The target is a heme-binding protein. The site on it is mostly helical, with some loops and a little strand, and is rich in charged side chains.

Target sequence: MKYSDRLNLADARRVARAAEEEALRHGWPMVIAVVDSGAHLVLQQRLDGAQLGSHDVARQKAETAVRFRRPTRVFEEAVTQGGLHLRLLGMTNLVPLDGGIPLIRDGAVVGAIGVSGMRSDQDAQVAQAGADALPATESPTGL

The binder is an antibody Fv that starts as: VH: QVQLVQSGAEVKKPGASVKVSCKAFGYTFTYNAMHWVRQAPGQGLEWVGWIYPFWGYTNYAQKFQGRVTMTRDTSISTAYMELSRLRSDDTAVYYCAREARRPRRLDIWGQGTMVTVSS VL: DIQMTQSPSSVSASVGDRVTIACRASESVNDSLNWYQQRPGKAPQLLIYAASNLESGVPSRFSGSGSGTDFTLTINSLQPEDFATYYCQQQRSYPLTFGGGTKLEIK

Here is the predicted structure of the unmutated complex.
């Protein structure tokens, strides 16, 4: 799968808004991060009440998802199986926690969303709500 | 109209392999993980593993690691489960099941494929 | 692995009865607990997800409750089509695991 640099701030805002709405609907205080295809932060929101440790973790989940072009769920499930998978715990720049999801447009990775603040399955639910809201075509730049 | 349609029943000898197919209709096949669950005659349900059709990544129950391979062909919206080195206690109905995303749950099941392993 | 224990293994009841089926997890699954119905010769069908949410198209006589380790499926005013086997399943951790099943039989 290839990368594309066609994620703009308007796209990131739509993704983050949908994730925020899902988190608020459940009363989950979370941090939401959106990165571009280069793993550079485009947008980060800390909902009121979110623990400060979630600030870095949300961004790191997004970075992991975009760098490895896969949901971070894959790494969490691998570690849960134990054995040789436990090597993942020693890797830098990989967070083996669910809640990071690549943003895909036209079969290319344009970025990722990362969410942290609750259980990793709840983080992933909010991240999925954000990822589902990515527009099919790049948003206009002149908001 | 969303449905999963599986391949027909199989009879195999011990030591052989079987490959079961599951064709998806009425939704975008690559958007949802696909699980495989088996049920021996008169017994309960046992999770075998899952595949992400978009990514091709898999996760198998430890019991099946090394004997099961899950694949897909996204061009025909079809998932596959292959089980090798069959033995009599692999006799079961094998189901594919779609994972709904919010929240995760097995919301749509195939009709099942009976695999019988006997000499 | 999280072990799921269902009780009873079978129950006899009449049309119109109220039936309660229990499911216990060996460790907390929070609310990540699903219930399935399986009629003889058929695939399982999802009834309840996230402990208490009714799947679309499922009759309101079905309800689920519980959190953590102890969960209950309740069927109010049994109908003839409800005579089947019921399974709980935890969605918290891999491998996914199912209860042993509860067969609901007509009295």
């Amino acid at each position: 799968m290839k990368y594309s640099d066609r994620l703009n701030l308007a796209d990131a805002r739509r993704v983050a808004r949908a994730a925020e709405e899902e988190a608020l609907r459940h009363g989950w205080p979370m941090v939401i991060a959106v990165v571009d295809s280069g793993a550079h932060l485009v947008l980060q929101q800390r909902l009121d009440g979110a623990q400060l440790g979630s600030h870095d973790v949300a961004r790191q989940k997004a970075e992991t998802a975009v760098r490895f072009r896969r949901p971070t769920r894959v790494f969490e499930e691998a570690v849960t199986q134990g054995g040789l998978h436990l090597r993942l715990l020693g890797m830098t720049n990989l967070v083996p926690l669910d809640g990071g999801i690549p943003l895909i447009r036209d079969g290319a990775v344009v970025g990722a969303i990362g969410v942290s603040g609750m259980r990793s399955d709840q983080d992933a639910q909010v991240a999925q709500a954000g990822a589902d809201a990515l527009p099919a075509t790049e948003s206009p730049t002149g908001l | 109209q969303v449905q999963l349609v599986q391949s027909g029943a199989e009879v195999k000898k011990p030591g052989a392999s079987v490959k079961v197919s599951c064709k998806a209709f009425g939704y975008t096949f690559t958007y949802n993980a696909m699980h495989w669950v088996r049920q021996a005659p008169g017994q309960g349900l046992e999770w075998v593993g899952w595949i992400y059709p978009f990514w091709g990544y898999t996760n198998y129950a430890q019991k099946f690691q090394g004997r099961v391979t899950m694949t897909r062909d996204t061009s025909i919206s079809t998932a596959y489960m292959e089980l090798s080195r069959l033995r009599s206690d692999d006799t079961a109905v094998y189901y594919c099941a779609r994972e709904a995303r919010r929240p995760r749950r097995l919301d749509i099941w195939g009709q099942g494929t009976m695999v019988t392993v006997s000499s | 692995d999280i072990q799921m224990t269902q009780s009873p293994s079978s129950v006899s009841a009449s049309v119109g009865d109220r039936v309660t089926i229990a499911c216990r997890a060996s460790e907390s699954v929070n609310d990540s607990l699903n219930w399935y119905q399986q009629r003889p010769g058929k695939a399982p069908q999802l009834l309840i997800y996230a402990a208490s949410n009714l799947e679309s198209g499922v009759p309101s006589r079905f309800s689920g409750s519980g959190s953590g380790t102890d969960f209950t499926l309740t069927i109010n005013s049994l109908q003839p089509e409800d005579f089947a086997t019921y399974y709980c399943q935890q969605q918290r951790s891999y491998p996914l695991t199912f209860g042993g099943g509860t067969k609901l039989e007509i009295k």

All structures and binding outcomes here are computed predictions, and none comes from an experiment. Binder residues are labelled VH or VL and numbered sequentially along each chain; residues without a chain label belong to the target.

## Design 1: VH W55D and VL N30Q

VH W55, in CDR-H2, lies against target M1, R69, R70, P71, P102 and I104, while VL N30, in CDR-L1, touches R119. What do VH W55D and VL N30Q do to binding?

Together they weaken predicted binding, so the starting design stays. No reliable pose emerges. Aspartate may be too short to make up for the tryptophan's contacts, but either change could be responsible.

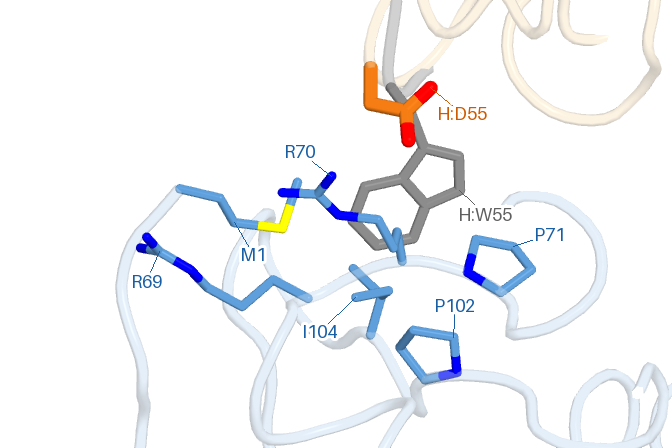
VH W55D laid onto the earlier pose, with the old side chain gray, the new one orange and target M1, R69, R70, P71, P102 and I104 blue. Only one of the repeated predictions is pictured each time, with dashes for its possible hydrogen bonds; the text follows the consensus of the predictions, so the two can differ.

## Design 2: VH A33W and VL S32V

VH A33, in CDR-H1, has no lasting target contact, and VL S32, in CDR-L1, hydrogen-bonds to D121. True or false: with VH A33W and VL S32V, the Fv binds less well than the starting design?

False; it is predicted to bind better, and both changes are kept. VH W33 rests against P71 and R73, while VL V32 only grazes R119 and D121. The indole plausibly fills space that alanine leaves empty, though neither change is tested alone.

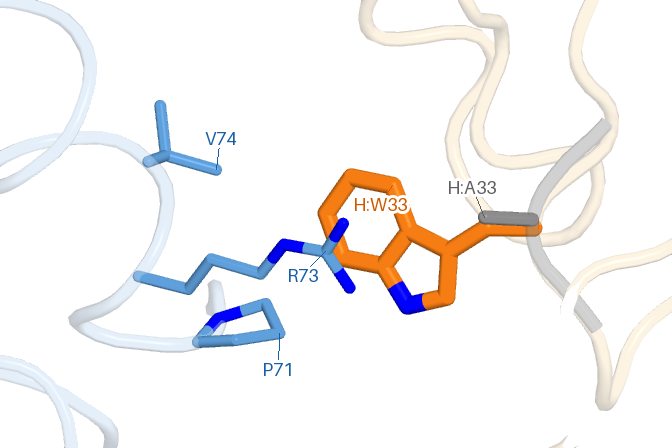
VH A33W with target P71, R73 and V74.

## Design 3: VH R104G

VH R104, in CDR-H3, forms a salt bridge with D98 and lies against R73 despite their like charges. Were the binder to carry VH R104G, how would it fare?

Likely far worse than the best design so far, and the change is dropped. The complex has no dependable pose, but glycine lacks a side chain, so the bridge to D98 is presumably lost.

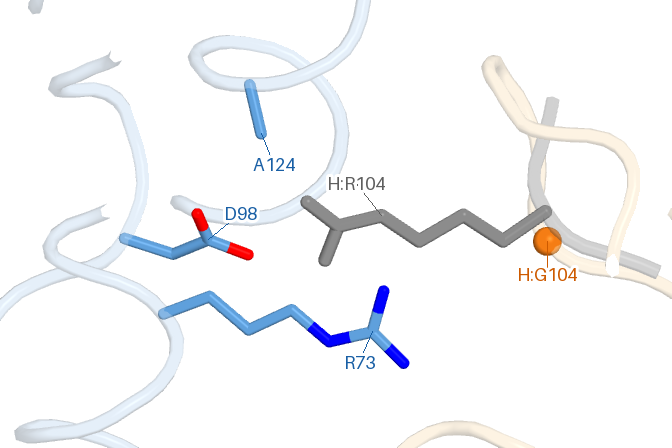
VH R104G laid onto the earlier pose, with target R73, D98 and A124.

## Design 4: VH F54Y and VL V32A

VH F54, in CDR-H2, sits against the nonpolar M1 and I104, and VL V32 brushes R119 and D121. Do VH F54Y and VL V32A make the association less stable?

Yes, the modelled association is far less stable, and neither is kept. The pose is uncertain. A hydroxyl may suit that nonpolar patch poorly, or alanine may support CDR-L1 less well; the paired changes leave this open.

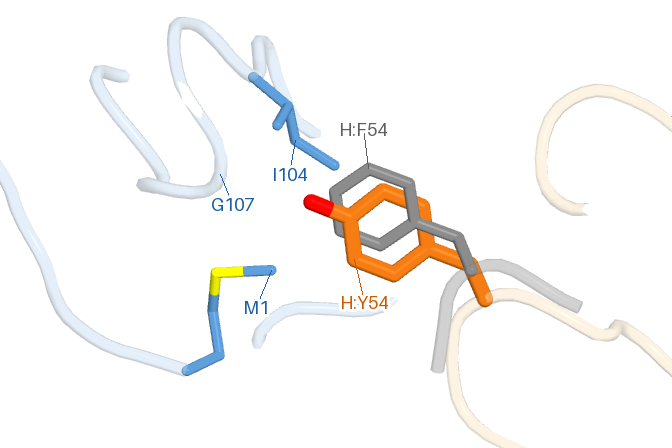
VH F54Y with target M1, I104 and G107.

## Design 5: VH R101E and VH R102W

In CDR-H3, VH R101 and VH R102 both form salt bridges with D132 and touch Q128, and the latter also reaches Q125 and A129. What do VH R101E and VH R102W do to binding?

They greatly weaken predicted binding, leaving no trustworthy pose, and both arginines stay. Taking the positive partners from D132 and putting an acid nearby is a likely cause, though each change's share is unknown.

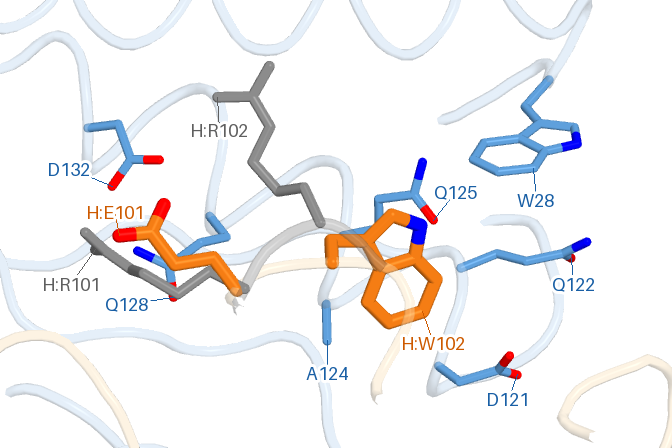
VH R101E and VH R102W laid onto the earlier pose, with target W28, D121, Q122, A124, Q125, Q128 and D132.

## Design 6: VL N30Y

VL N30 rests its small amide side chain against R119. True or false: with VL N30Y, the Fv no longer binds as well as the best design so far?

False; computed binding improves, and the change carries forward. VL Y30 touches the same arginine, and its aromatic ring probably offers a broader surface for that long, positively charged side chain.

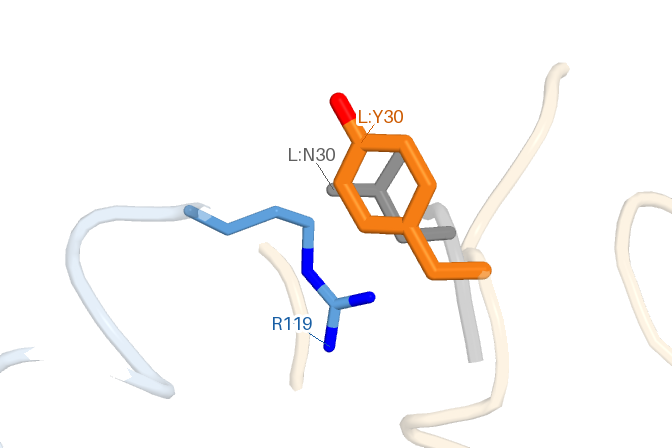
VL N30Y with target R119.

## Design 7: VL Y30T

VL Y30 now provides that contact with R119. How would a binder carrying VL Y30T compare?

It is expected to do worse, so tyrosine stays. VL T30 still touches R119 and even adds a hydrogen bond, but VL R92 now has its positive charge close to R119. The bond may not repay the lost ring surface and the possible repulsion.

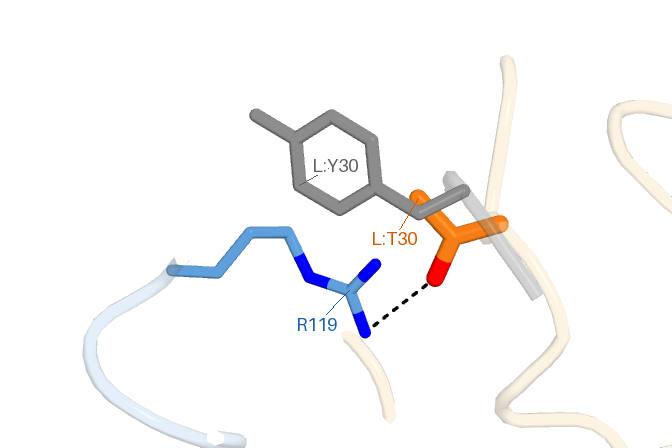
VL Y30T with target R119.

## Design 8: VH R104P

VH R104 still pairs with D98 and lies alongside R73. Does VH R104P make the complex less stable?

Yes, it is predicted to be much less stable, and arginine stays. No clear pose is found. Proline cannot form the salt bridge and may also constrain the loop, but the similar result with flexible glycine points to the missing arginine.

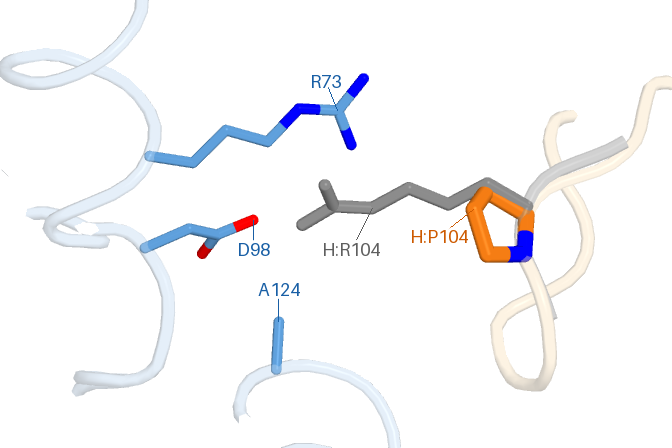
VH R104P with target R73, D98 and A124.

## Design 9: VH R104E

VH R104 has both a positive neighbour, R73, and a negative one, D98. What does reversing its charge with VH R104E do to binding?

It sharply weakens computed binding and is set aside, with the pose unresolved. Glutamate could in principle pair with R73, but trading attraction to D98 for repulsion seems to matter more.

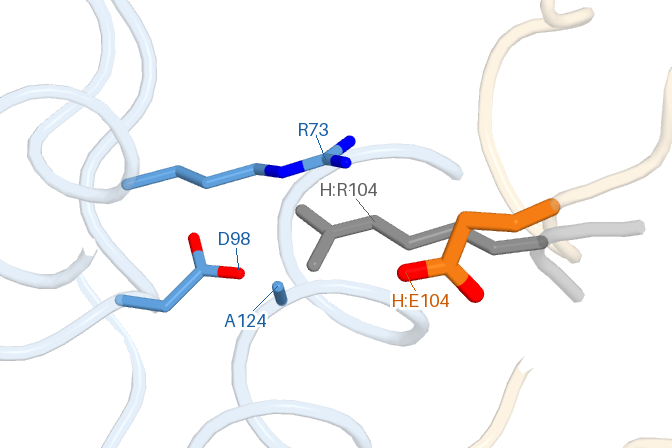
VH R104E with target R73, D98 and A124.

## Design 10: VH Y57L

VH Y57, in CDR-H2, hydrogen-bonds to R70 and leans on both R70 and V74. True or false: VH Y57L leaves the Fv binding less well than the best design so far?

False; it is predicted to bind better, and leucine is kept. VH L57 still touches R70, without the hydrogen bond or the V74 contact. These contacts do not explain the gain, though a smaller side chain may fit more easily.

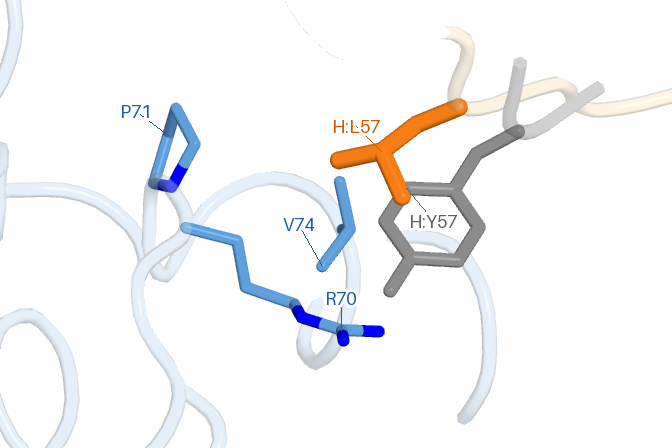
VH Y57L with target R70, P71 and V74.

## Design 11: VH T30A and VH R101H

VH T30, in CDR-H1, makes no consistent target contact, while VH R101 touches Q128 and bridges to D132. Were the binder to carry VH T30A and VH R101H, how would it fare?

Worse, by prediction, and neither is kept. VH A30 likewise has no regular partner, and VH H101 hydrogen-bonds to Q128 but loses the bridge. The pose shifts: VH Y31 meets M1, and VH Y52 and VH W55 meet V74. Meanwhile VH W33 leaves P71, VH F54 leaves I104, and VH W50 loses its hydrogen bond to E77. The missing charge pair is a plausible cause, though it is not isolated.

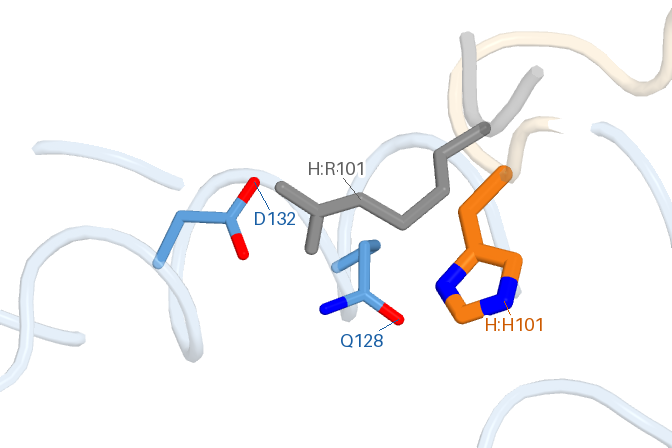
VH R101H with target Q128 and D132.

## Design 12: VH R104W

VH R104 supplies both bulk against R73 and a charge for D98. Does VH R104W destabilize the association?

Yes, predicted stability falls steeply, and the change is dropped. There is no convincing pose. Tryptophan is large but neutral, which suggests that bulk cannot stand in for the salt bridge.

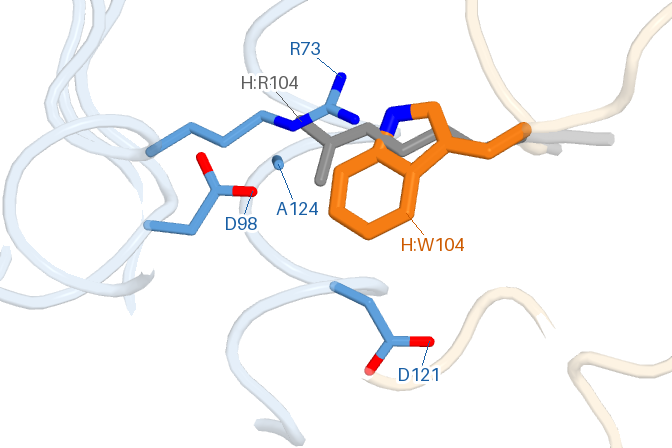
VH R104W with target R73, D98, D121 and A124.

## Design 13: VH H35D

VH H35, in CDR-H1, makes only glancing contact with R73. What does VH H35D do to binding?

It greatly weakens modelled binding, so histidine stays. VH D35 has no lasting target contact, and VL Y94 gains one with R73. This hardly explains so large a loss; histidine may help hold the neighbouring loops in shape.

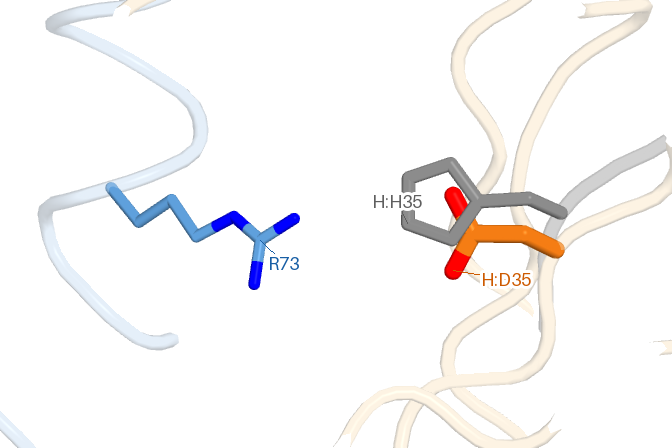
VH H35D with target R73.

## Design 14: VH W55E

VH W55 covers M1, R69, P71, P102 and I104 and hydrogen-bonds to the R69 backbone. True or false: with VH W55E, binding falls below that of the best design so far?

False; predicted binding improves, and the change is kept. VH E55 forms a salt bridge with R70 and touches V74. The pose shifts, bringing VH Y31 onto I104, VH Y52 onto V74 and VH F54 onto R70. In exchange, VH W33 leaves P71, VH F54 leaves M1, and VH W50 gives up its hydrogen bond to E77.

The charge pair and repacking probably outweigh the losses. The shorter aspartate of design 1 may reach R70 less well, but that design also carries VL N30Q and lacks the changes kept since.

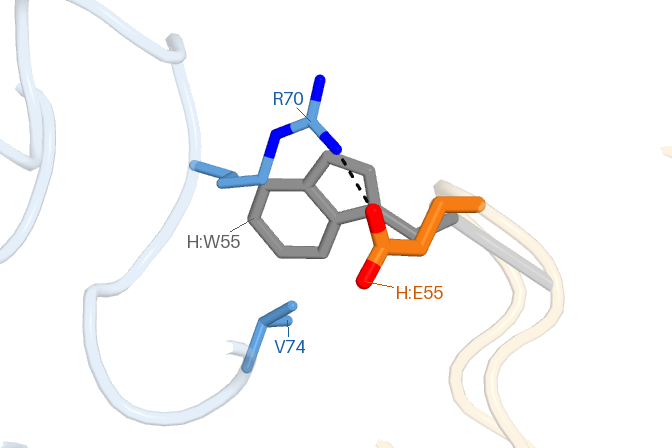
VH W55E with target R70 and V74, the old binder laid onto the new pose.

## Design 15: VH N59H

VH N59, in CDR-H2, sits against Q81. How would the binder fare with VH N59H?

It is expected to be on par with the best design so far, so asparagine stays. VH H59 also touches Q81, suggesting that either polar side chain can serve.

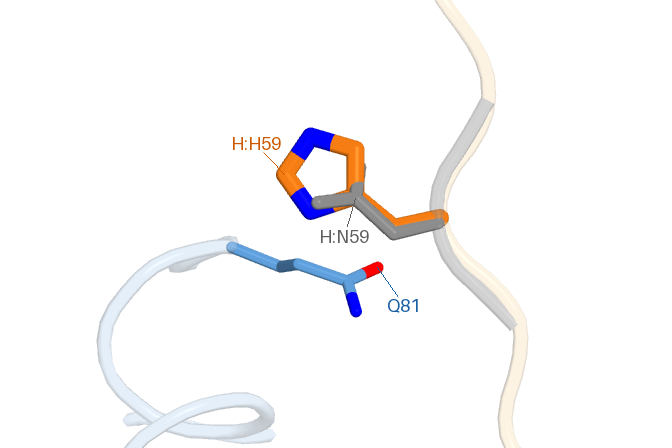
VH N59H with target Q81.

## What the target wants

The best design overall is design 14, which carries VH A33W, VH W55E, VH Y57L, VL N30Y and VL S32V. It is predicted to bind far better than the start, with a confidently modelled interface.

Its sequence is: VH: QVQLVQSGAEVKKPGASVKVSCKAFGYTFTYNWMHWVRQAPGQGLEWVGWIYPFEGLTNYAQKFQGRVTMTRDTSISTAYMELSRLRSDDTAVYYCAREARRPRRLDIWGQGTMVTVSS VL: DIQMTQSPSSVSASVGDRVTIACRASESVYDVLNWYQQRPGKAPQLLIYAASNLESGVPSRFSGSGSGTDFTLTINSLQPEDFATYYCQQQRSYPLTFGGGTKLEIK

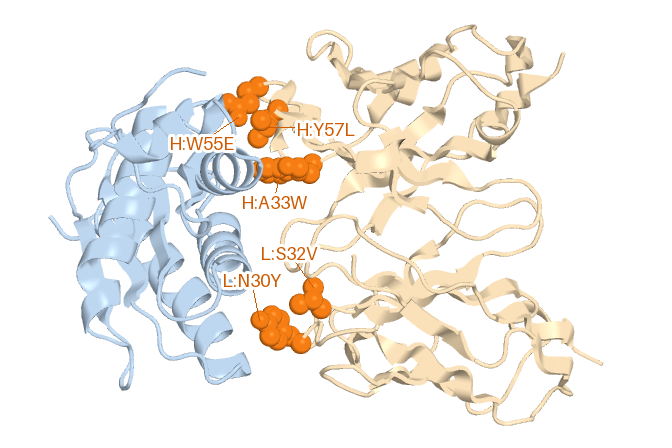
The whole final complex, with the target pale blue, the binder pale orange and side chains that differ from the start as orange spheres.

The predictions favor charges matched to each part of the site. Arginines at VH 101 and VH 102 pair with D132, and arginine at VH 104 pairs with D98. Glutamates at VH 55 and VH 99 meet the target's R70 and R73, respectively.

Around these pairs, they favor aromatic and nonpolar surfaces: VH W33 on R73 and V74, VH Y52 on P71 and V74, VH F54 on R70, and VL Y30 on R119. Leucine is preferred to tyrosine at VH 57, where it ends up against V74 and A78. VH W50 and VL Y94 hold E77, while VH 59 accepts asparagine or histidine beside Q81.

The predictions argue most consistently against replacing VH R104, and also disfavor aspartate at VH 35 and threonine at VL 30. Changes that lose only in pairs, such as VH F54Y with VL V32A or those removing the arginines near D132, call for caution, although their separate effects remain unknown.